# Swapping side chains on a peroxiredoxin minibinder

Target, a bacterial thioredoxin-dependent peroxiredoxin: MLQEGKALPPFKLVGDDGNTYQKKDFTGKKLVIFVYPKDMTPGCTQEACDFRDNKARITKKGAQVVGLSKLDERSKVKFKEKHDLNYLLLADPEQTYLDKLGLIKDKNMYGKKVKGIERTTILVDEAGKVVKIWPKVKVNGHVDEVLAEL

Starting binder, 70 residues: GPTSARMQAVLRKIAKMASFMVNEIDLKFYLNRLKGKSYEEAKEIIKEFMKEQYGFSEEEAEKAFNIVMQ

The two are predicted to dock like this:
């Protein structure tokens, strides 16, 4: 269960570099996970670039950044290369972990049940505990909000 | 023009139905693309919005567009 004050739910996900990552690979430093709906869309691109442009400030505050979304590792490689991103992107192509986090929402629209990922940022402490959750992230000004909590 | 304004209003209506999925940056991107477009061009841009943002198929986007334009 994703909840402030609780341990981040465990995961085993492939990164854009082809390696498999688990929660334990990130202990010892604060971790900022930004969950975004889909590679390459205008909003996700601006969000990813904002984190790229501020990675040095985040690192100076003792934190590391990862992006998390649906689609496979190949999509992550393309997104990272196109926008010169400088941090790890984790792939959840089956959306199993995103669903476990409760971040897949749905809505009935014109006779279709639409499912989508709610844009969310998660701050995890050095021990793997969730410190802060930003739900329904609007992107503009968001990285400064994260920095203020580091 | 009048076509662009009508189509922008349609797009805003569609975006509000599942606002948790639609970021203002994406919405502004599509609203700007609707400027100066013919009806058929604007229809295709709105369908593209639904396919990209909501995961509609071509057929689902066509059906949804026809419903919203009634």

The site has two main parts. One is the target stretch from K105 to G116, where M109, Y110 and V114 offer nonpolar surface among several lysines. Binder helices 1, 3 and 4 and neighboring loops gather here. The other comprises target P42, G43 and Q46 in a helix, with K138 and V139 in a loop, and receives binder helix 2 and the loop before it.

Every structure and outcome here is a computer prediction, and none comes from an experiment. Each variant is built on and compared with the baseline, the best design so far. Swaps always name binder residues.

## 1. F56L and V68Y

Is the F56L, V68Y variant predicted to bind less well than the starting design?

Result: Yes, less well. In a binder loop, F56 rests against target K112 and V114, while the smaller leucine reaches only K112. On helix 4, V68 touches target Y110, but tyrosine finds no lasting partner. Either loss of packing could explain the decline, and both swaps are dropped.

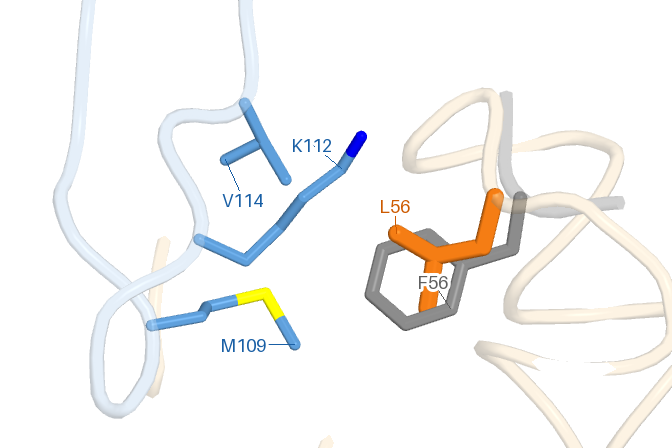
F56L beside target M109, K112 and V114, with the old side chain gray, the new one orange and target residues blue. Each close-up shows one of several predicted models, with close polar atoms joined by dashes; some don't hold up in repeat predictions, and the text doesn't count them.

## 2. F20W and I25L

Do F20W and I25L leave predicted binding unchanged?

Result: No, it goes down. At binder loop position 20, tryptophan keeps target K105 and D106 and trades G116 for K107 and E118. On helix 2, I25 nestles among target P42, G43, Q46 and V139, whereas leucine retains only Q46. Since these isomers differ in branching, shape may matter here, though the tryptophan could share the blame. The baseline stands.

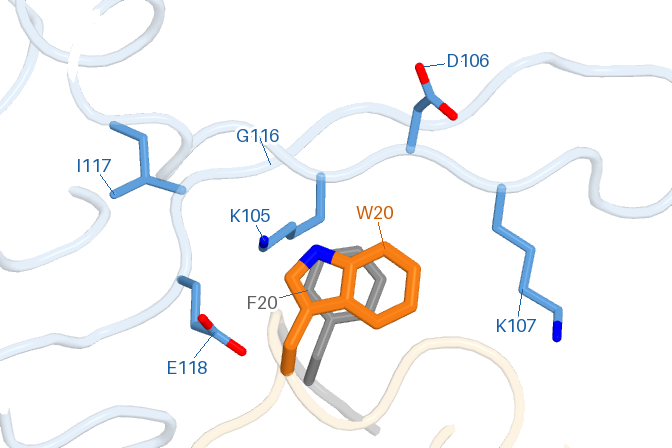
F20W near target K105, D106, K107, G116 and E118.

## 3. F20A and I25T

Do F20A and I25T reduce the binder's predicted affinity?

Result: Yes, sharply. Alanine gives up the ring's packing and only grazes target E118. Threonine keeps target G43 and hydrogen bonds to Q46, but loses P42 and V139. Stripping nonpolar surface from both parts of the site probably costs more than the hydrogen bond repays. Neither swap is kept.

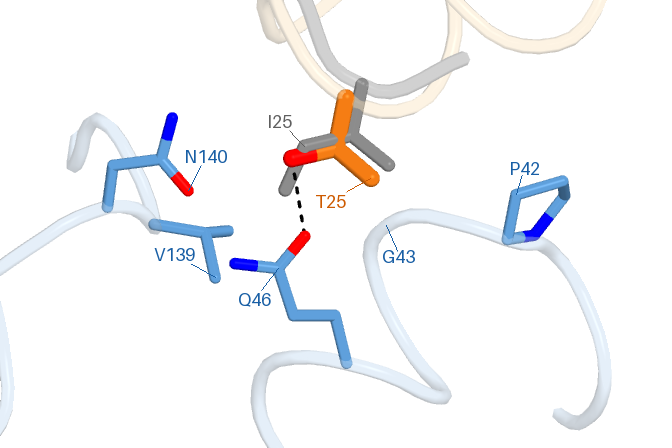
I25T among target P42, G43, Q46 and V139.

## 4. M21G and Y54L

Is the M21G, Y54L variant expected to bind less well than the baseline?

Result: No, about as well. Glycine gives up the contacts that loop residue M21 makes with target V114, K115 and G116. On helix 3, leucine covers target M109 and V114 as tyrosine does. Binder F20 picks up target K107 and V114, which may offset the missing methionine. With no gain, the baseline stays.

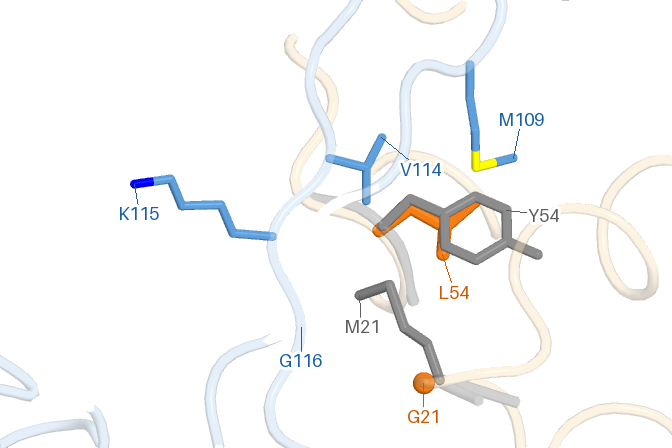
M21G and Y54L with target M109, V114, K115 and G116.

## 5. N23F and D26F

Is computed binding unchanged by N23F and D26F?

Result: No, it falls steeply. Binder N23, just before helix 2, hydrogen bonds to the backbone of target K138. Within that helix, D26 touches target P42 and bonds to the G43 backbone. Phenylalanine side chains can form neither bond, a plausible cause, but the variant cannot be placed reliably, so its contacts are unknown. Both swaps are discarded.

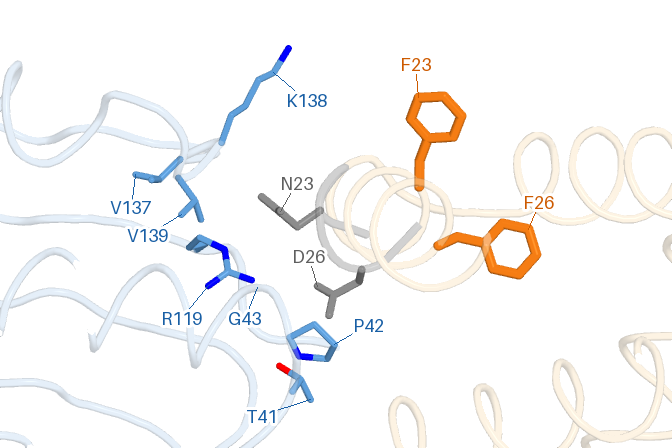
N23F and D26F laid onto the baseline's pose, near target P42, G43, R119 and K138.

## 6. I25T and A64L

Do I25T and A64L lower the modelled affinity?

Result: Yes, they lower it. Threonine again bonds to target Q46, this time keeping P42 and G43, but still misses V139. On helix 4, leucine meets target Y110 as alanine does, while binder V68 loses touch with that ring. The added polarity at 25 or the added bulk at 64 could be responsible. The baseline holds.

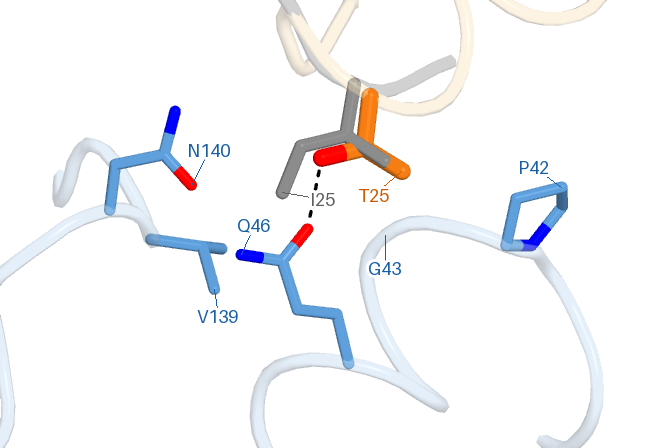
I25T beside target P42, G43, Q46, V139 and N140.

## 7. N23D and F56K

Is the N23D, F56K variant predicted to bind more weakly than the baseline?

Result: Yes, far more weakly. No dependable binding arrangement emerges, so new contacts cannot explain why. Lysine at 56 would replace a ring lying against target K112 and V114 with a positive charge, which K112 might repel. Aspartate at 23 might also disturb the bond to the target K138 backbone. The effects cannot be separated, and the variant is set aside.

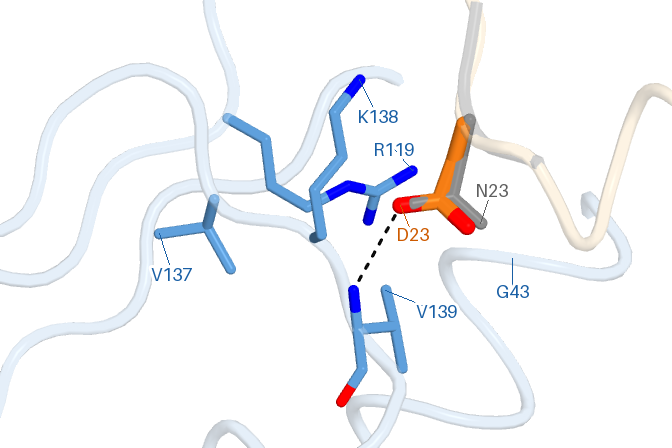
N23D near target G43, R119, K138 and V139.

## 8. M17Y and A64D

Do M17Y and A64D leave expected binding as it is?

Result: No, it declines. On helix 1, tyrosine preserves methionine's contacts with target M109 and Y110. Aspartate at 64, however, hardly reaches target Y110. A carboxylate is costly to bury against an aromatic ring, which may explain the loss, although M17Y is not tested alone. Neither swap goes forward.

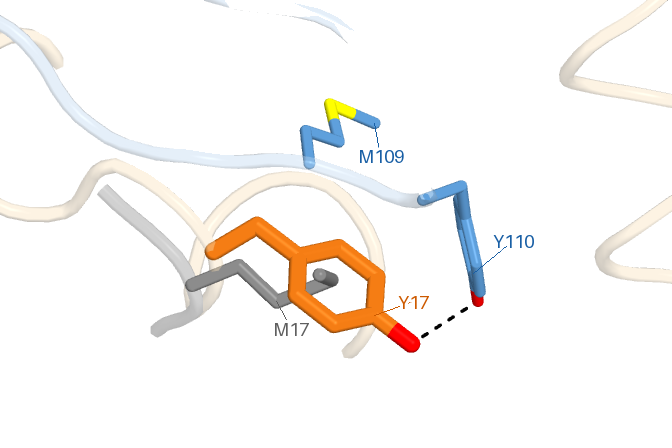
M17Y beside target M109 and Y110.

## 9. M17E and Y54L

Do M17E and Y54L reduce the computed affinity?

Result: No, they raise it. Binder E17 keeps target M109, leaves Y110 and gains a backbone hydrogen bond to K107. Binder L54 retains target V114 but releases M109. Binder I14 and A18 now cover target Y110 and M109 respectively, and binder E52 adds a backbone bond to target K38. The gain may come from this wider resettling more than from either side chain. Both swaps enter the baseline.

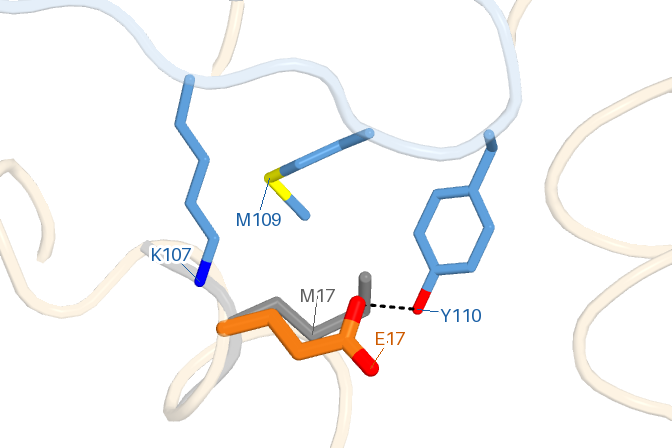
M17E with target K107, M109 and Y110.

## 10. G55D and V68A

Is the G55D, V68A variant predicted to bind less well than the new baseline?

Result: No, it binds better in the prediction. In the loop after helix 3, G55 merely brushes target K112, whereas aspartate forms a salt bridge with target K70. Alanine at 68 still touches target Y110 despite its smaller size. The new charge pair is a plausible contributor, but the swaps are tested only together. Both are carried forward.

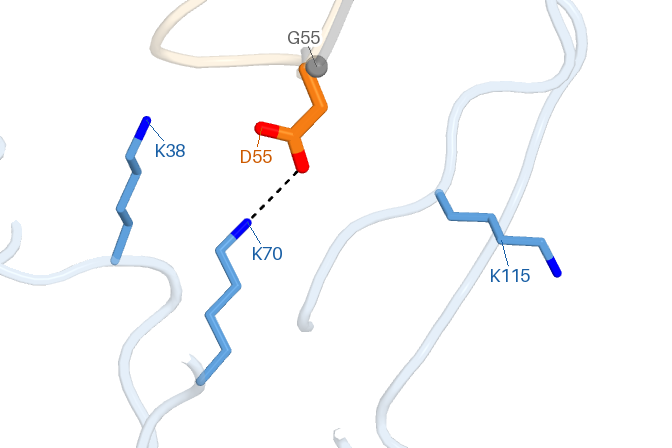
G55D among target K38, K70 and K115.

## 11. I14T and D26P

Do I14T and D26P leave modelled binding unchanged?

Result: No, it drops greatly. On helix 1, threonine stays against target Y110 and adds a hydrogen bond to it. Proline at 26 loses aspartate's contact with target P42 and its bond to the G43 backbone, and it may also strain helix 2. The contacts point toward D26P without proving it responsible. Both swaps are dropped.

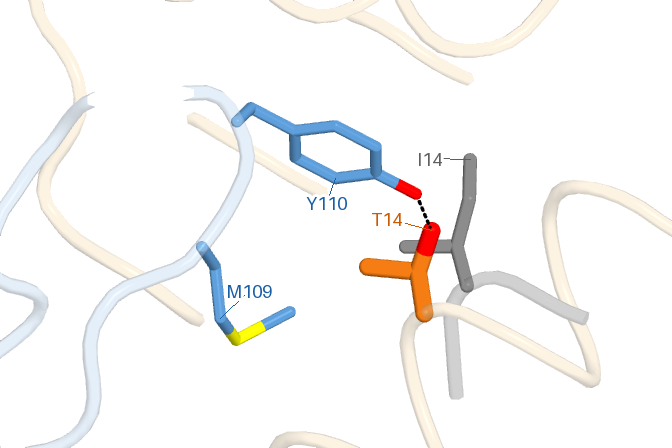
I14T next to target M109 and Y110.

## 12. F20Y and E52D

Do F20Y and E52D reduce the expected affinity?

Result: No, it stays about the same. In this baseline, binder F20 lies against target K105, E118 and K136, and tyrosine does likewise. On helix 3, the shorter aspartate keeps both the salt bridge and the backbone bond to target K38. Preserving the ring and the charge seems sufficient. The baseline is retained.

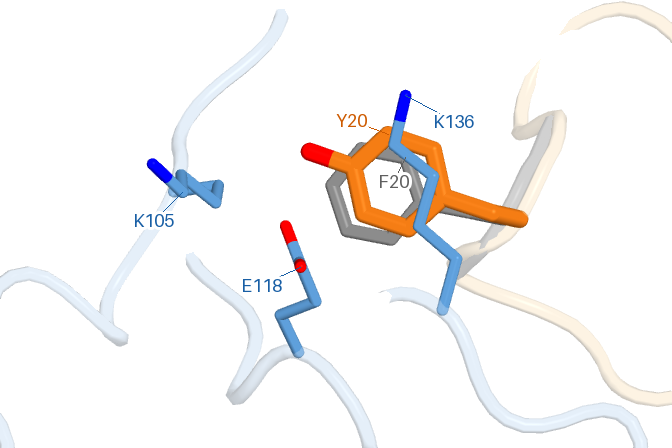
F20Y with target K105, E118 and K136.

## 13. F20M and D55N

Is the F20M, D55N variant computed to bind less well than the baseline?

Result: Yes, less well. Methionine keeps target K136 but loses K105 and E118, perhaps because it lacks the ring's broad face. Neutral asparagine at 55 exchanges the salt bridge with target K70 for a backbone hydrogen bond to target K112. Lost packing and lost charge may both contribute, and neither swap is kept.

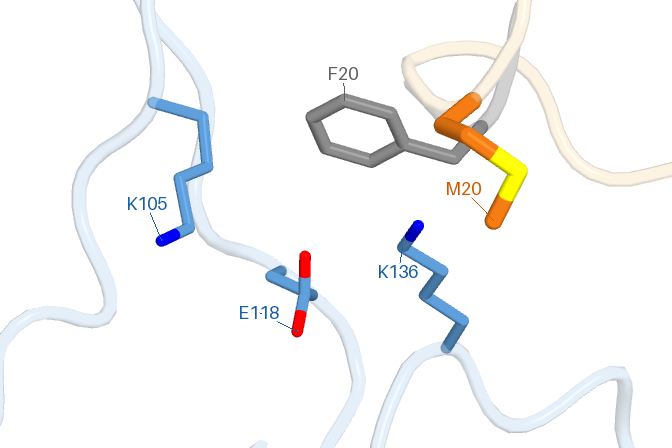
F20M with target K105, E118 and K136.

## 14. S19Q and I25Q

Is predicted binding the same after S19Q and I25Q?

Result: No, it is much weaker. Binder loop position 19 only skims target K107 with either side chain. Glutamine at 25 bonds to target N140 but loses P42, and binder N23 loses its bond to the target K138 backbone. A long polar side chain may fit poorly here and unsettle the adjoining loop. The baseline stands.

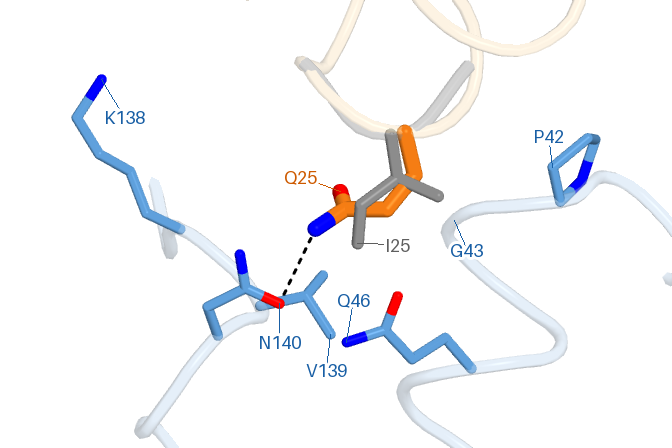
I25Q among target P42, G43, Q46, V139 and N140.

## 15. N23D and I25V

Do N23D and I25V lower the predicted affinity?

Result: No, they raise it. Valine, which like isoleucine branches close to the backbone, keeps target P42, G43, Q46 and V139. Aspartate at 23 bonds to the backbone of target V139 in place of K138, and also rests against V139. Binder D26 leaves target P42 and gains a salt bridge with R119, while binder Q53 reaches target T41.

Both swaps join the baseline. N23D also appears in variant 7, so that loss probably reflects F56K or the different background.

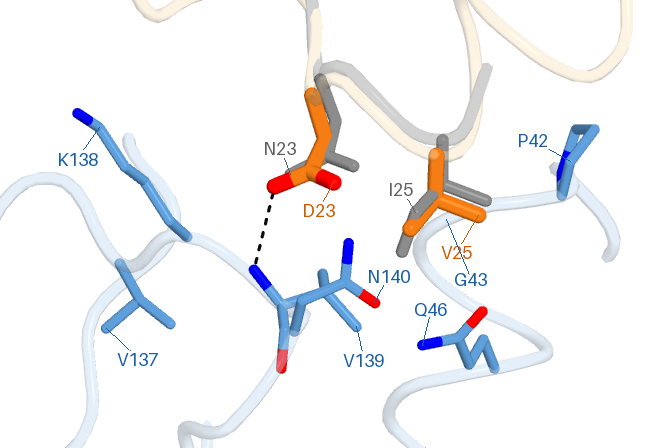
N23D and I25V with target P42, G43, Q46, K138 and V139.

## 16. D23L and F56Q

Is the D23L, F56Q variant expected to bind less well than this baseline?

Result: Yes, far less well. Leucine touches target G43, R119, K138 and V139, but its side chain cannot hydrogen bond to the backbone. Glutamine at 56 holds target V114 and loses K112. Binder E17 also loses its backbone bond to target K107. Broader contact at 23 apparently cannot make up for these losses, and both swaps are discarded.

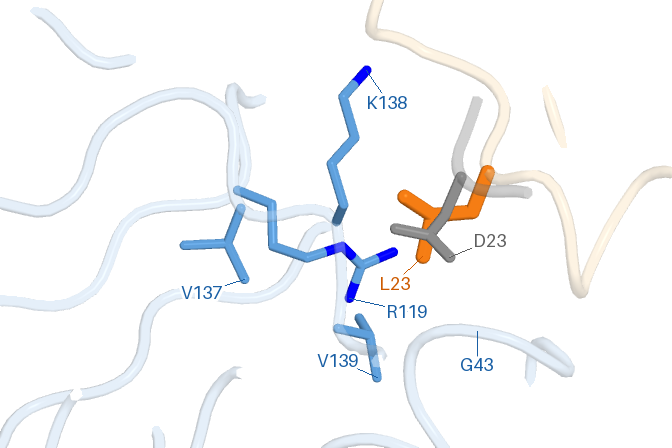
D23L near target G43, R119, K138 and V139.

## 17. D23R and D26S

Do D23R and D26S leave computed binding unchanged?

Result: No, it falls sharply. The binder shifts on the target. Arginine at 23 abandons target V139 and ends up against K38, another positive charge. Serine at 26 has no stable partner, losing the links to target G43 and R119. Removing both acids likely unmoors this end of helix 2 from its basic surroundings. The baseline holds.

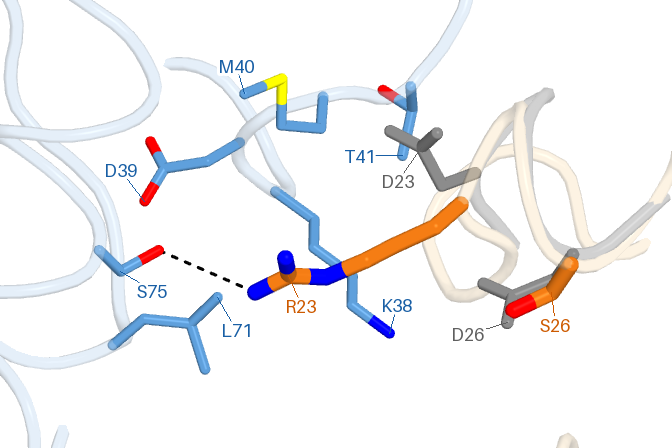
D23R and D26S, with the old binder laid onto the variant's pose, near target K38, D39, M40 and T41.

## 18. E60D and K63L

Do E60D and K63L reduce the modelled affinity?

Result: No, they leave it roughly as is. On helix 4, aspartate maintains glutamate's packing and salt bridge with target K112, suggesting that either length of acid serves. Binder K63 scarcely meets target Y110, and leucine makes no consistent contact, so little seems at stake there. Neither swap is adopted.

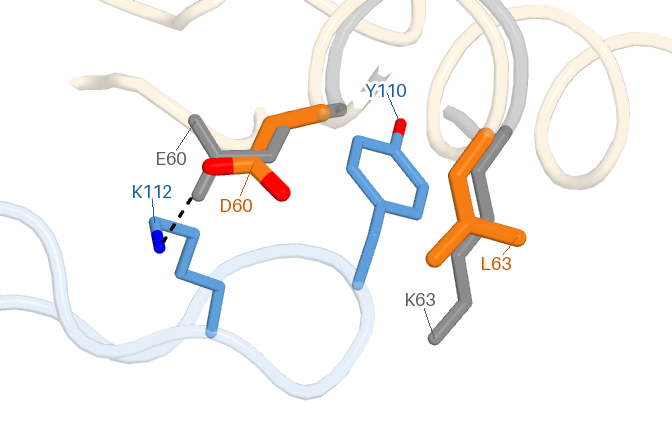
E60D and K63L beside target Y110 and K112.

## The resulting design

Variant 15 is the best overall, carrying M17E, N23D, I25V, Y54L, G55D and V68A. It is predicted to bind far better than the starting design, with a confidently modelled interface.

Final binder: GPTSARMQAVLRKIAKEASFMVDEVDLKFYLNRLKGKSYEEAKEIIKEFMKEQLDFSEEEAEKAFNIAMQ

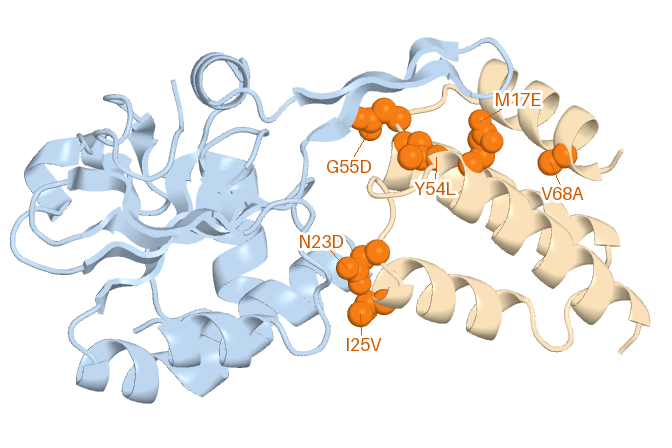
The final complex, with the target pale blue, the binder pale orange and side chains that differ from the start as orange spheres.

## What this target wants

The predictions favor acidic side chains facing the target's basic ones: binder D26 with target R119, E52 with target K38, D55 with target K38 and K70, and E60 with target K112. Either acid appears acceptable at 52 and 60. Binder D23 and D26 also hydrogen bond to the target backbone, while E17 makes a backbone bond to target K107.

For packing, they favor valine or isoleucine at binder position 25, an aromatic ring at 20, and phenylalanine at 56. Binder I14, A64, I67 and A68 surround target Y110, A18 and L54 cover target M109, and F29 meets target P42.

Designs fare worse in the predictions when they carry nonpolar or positive side chains at 23, lose the acid at 26 or 55, put leucine or a polar residue at 25, remove the ring at 20 or 56, or enlarge A64. Because the swaps come in pairs, each of these single-position preferences remains an inference.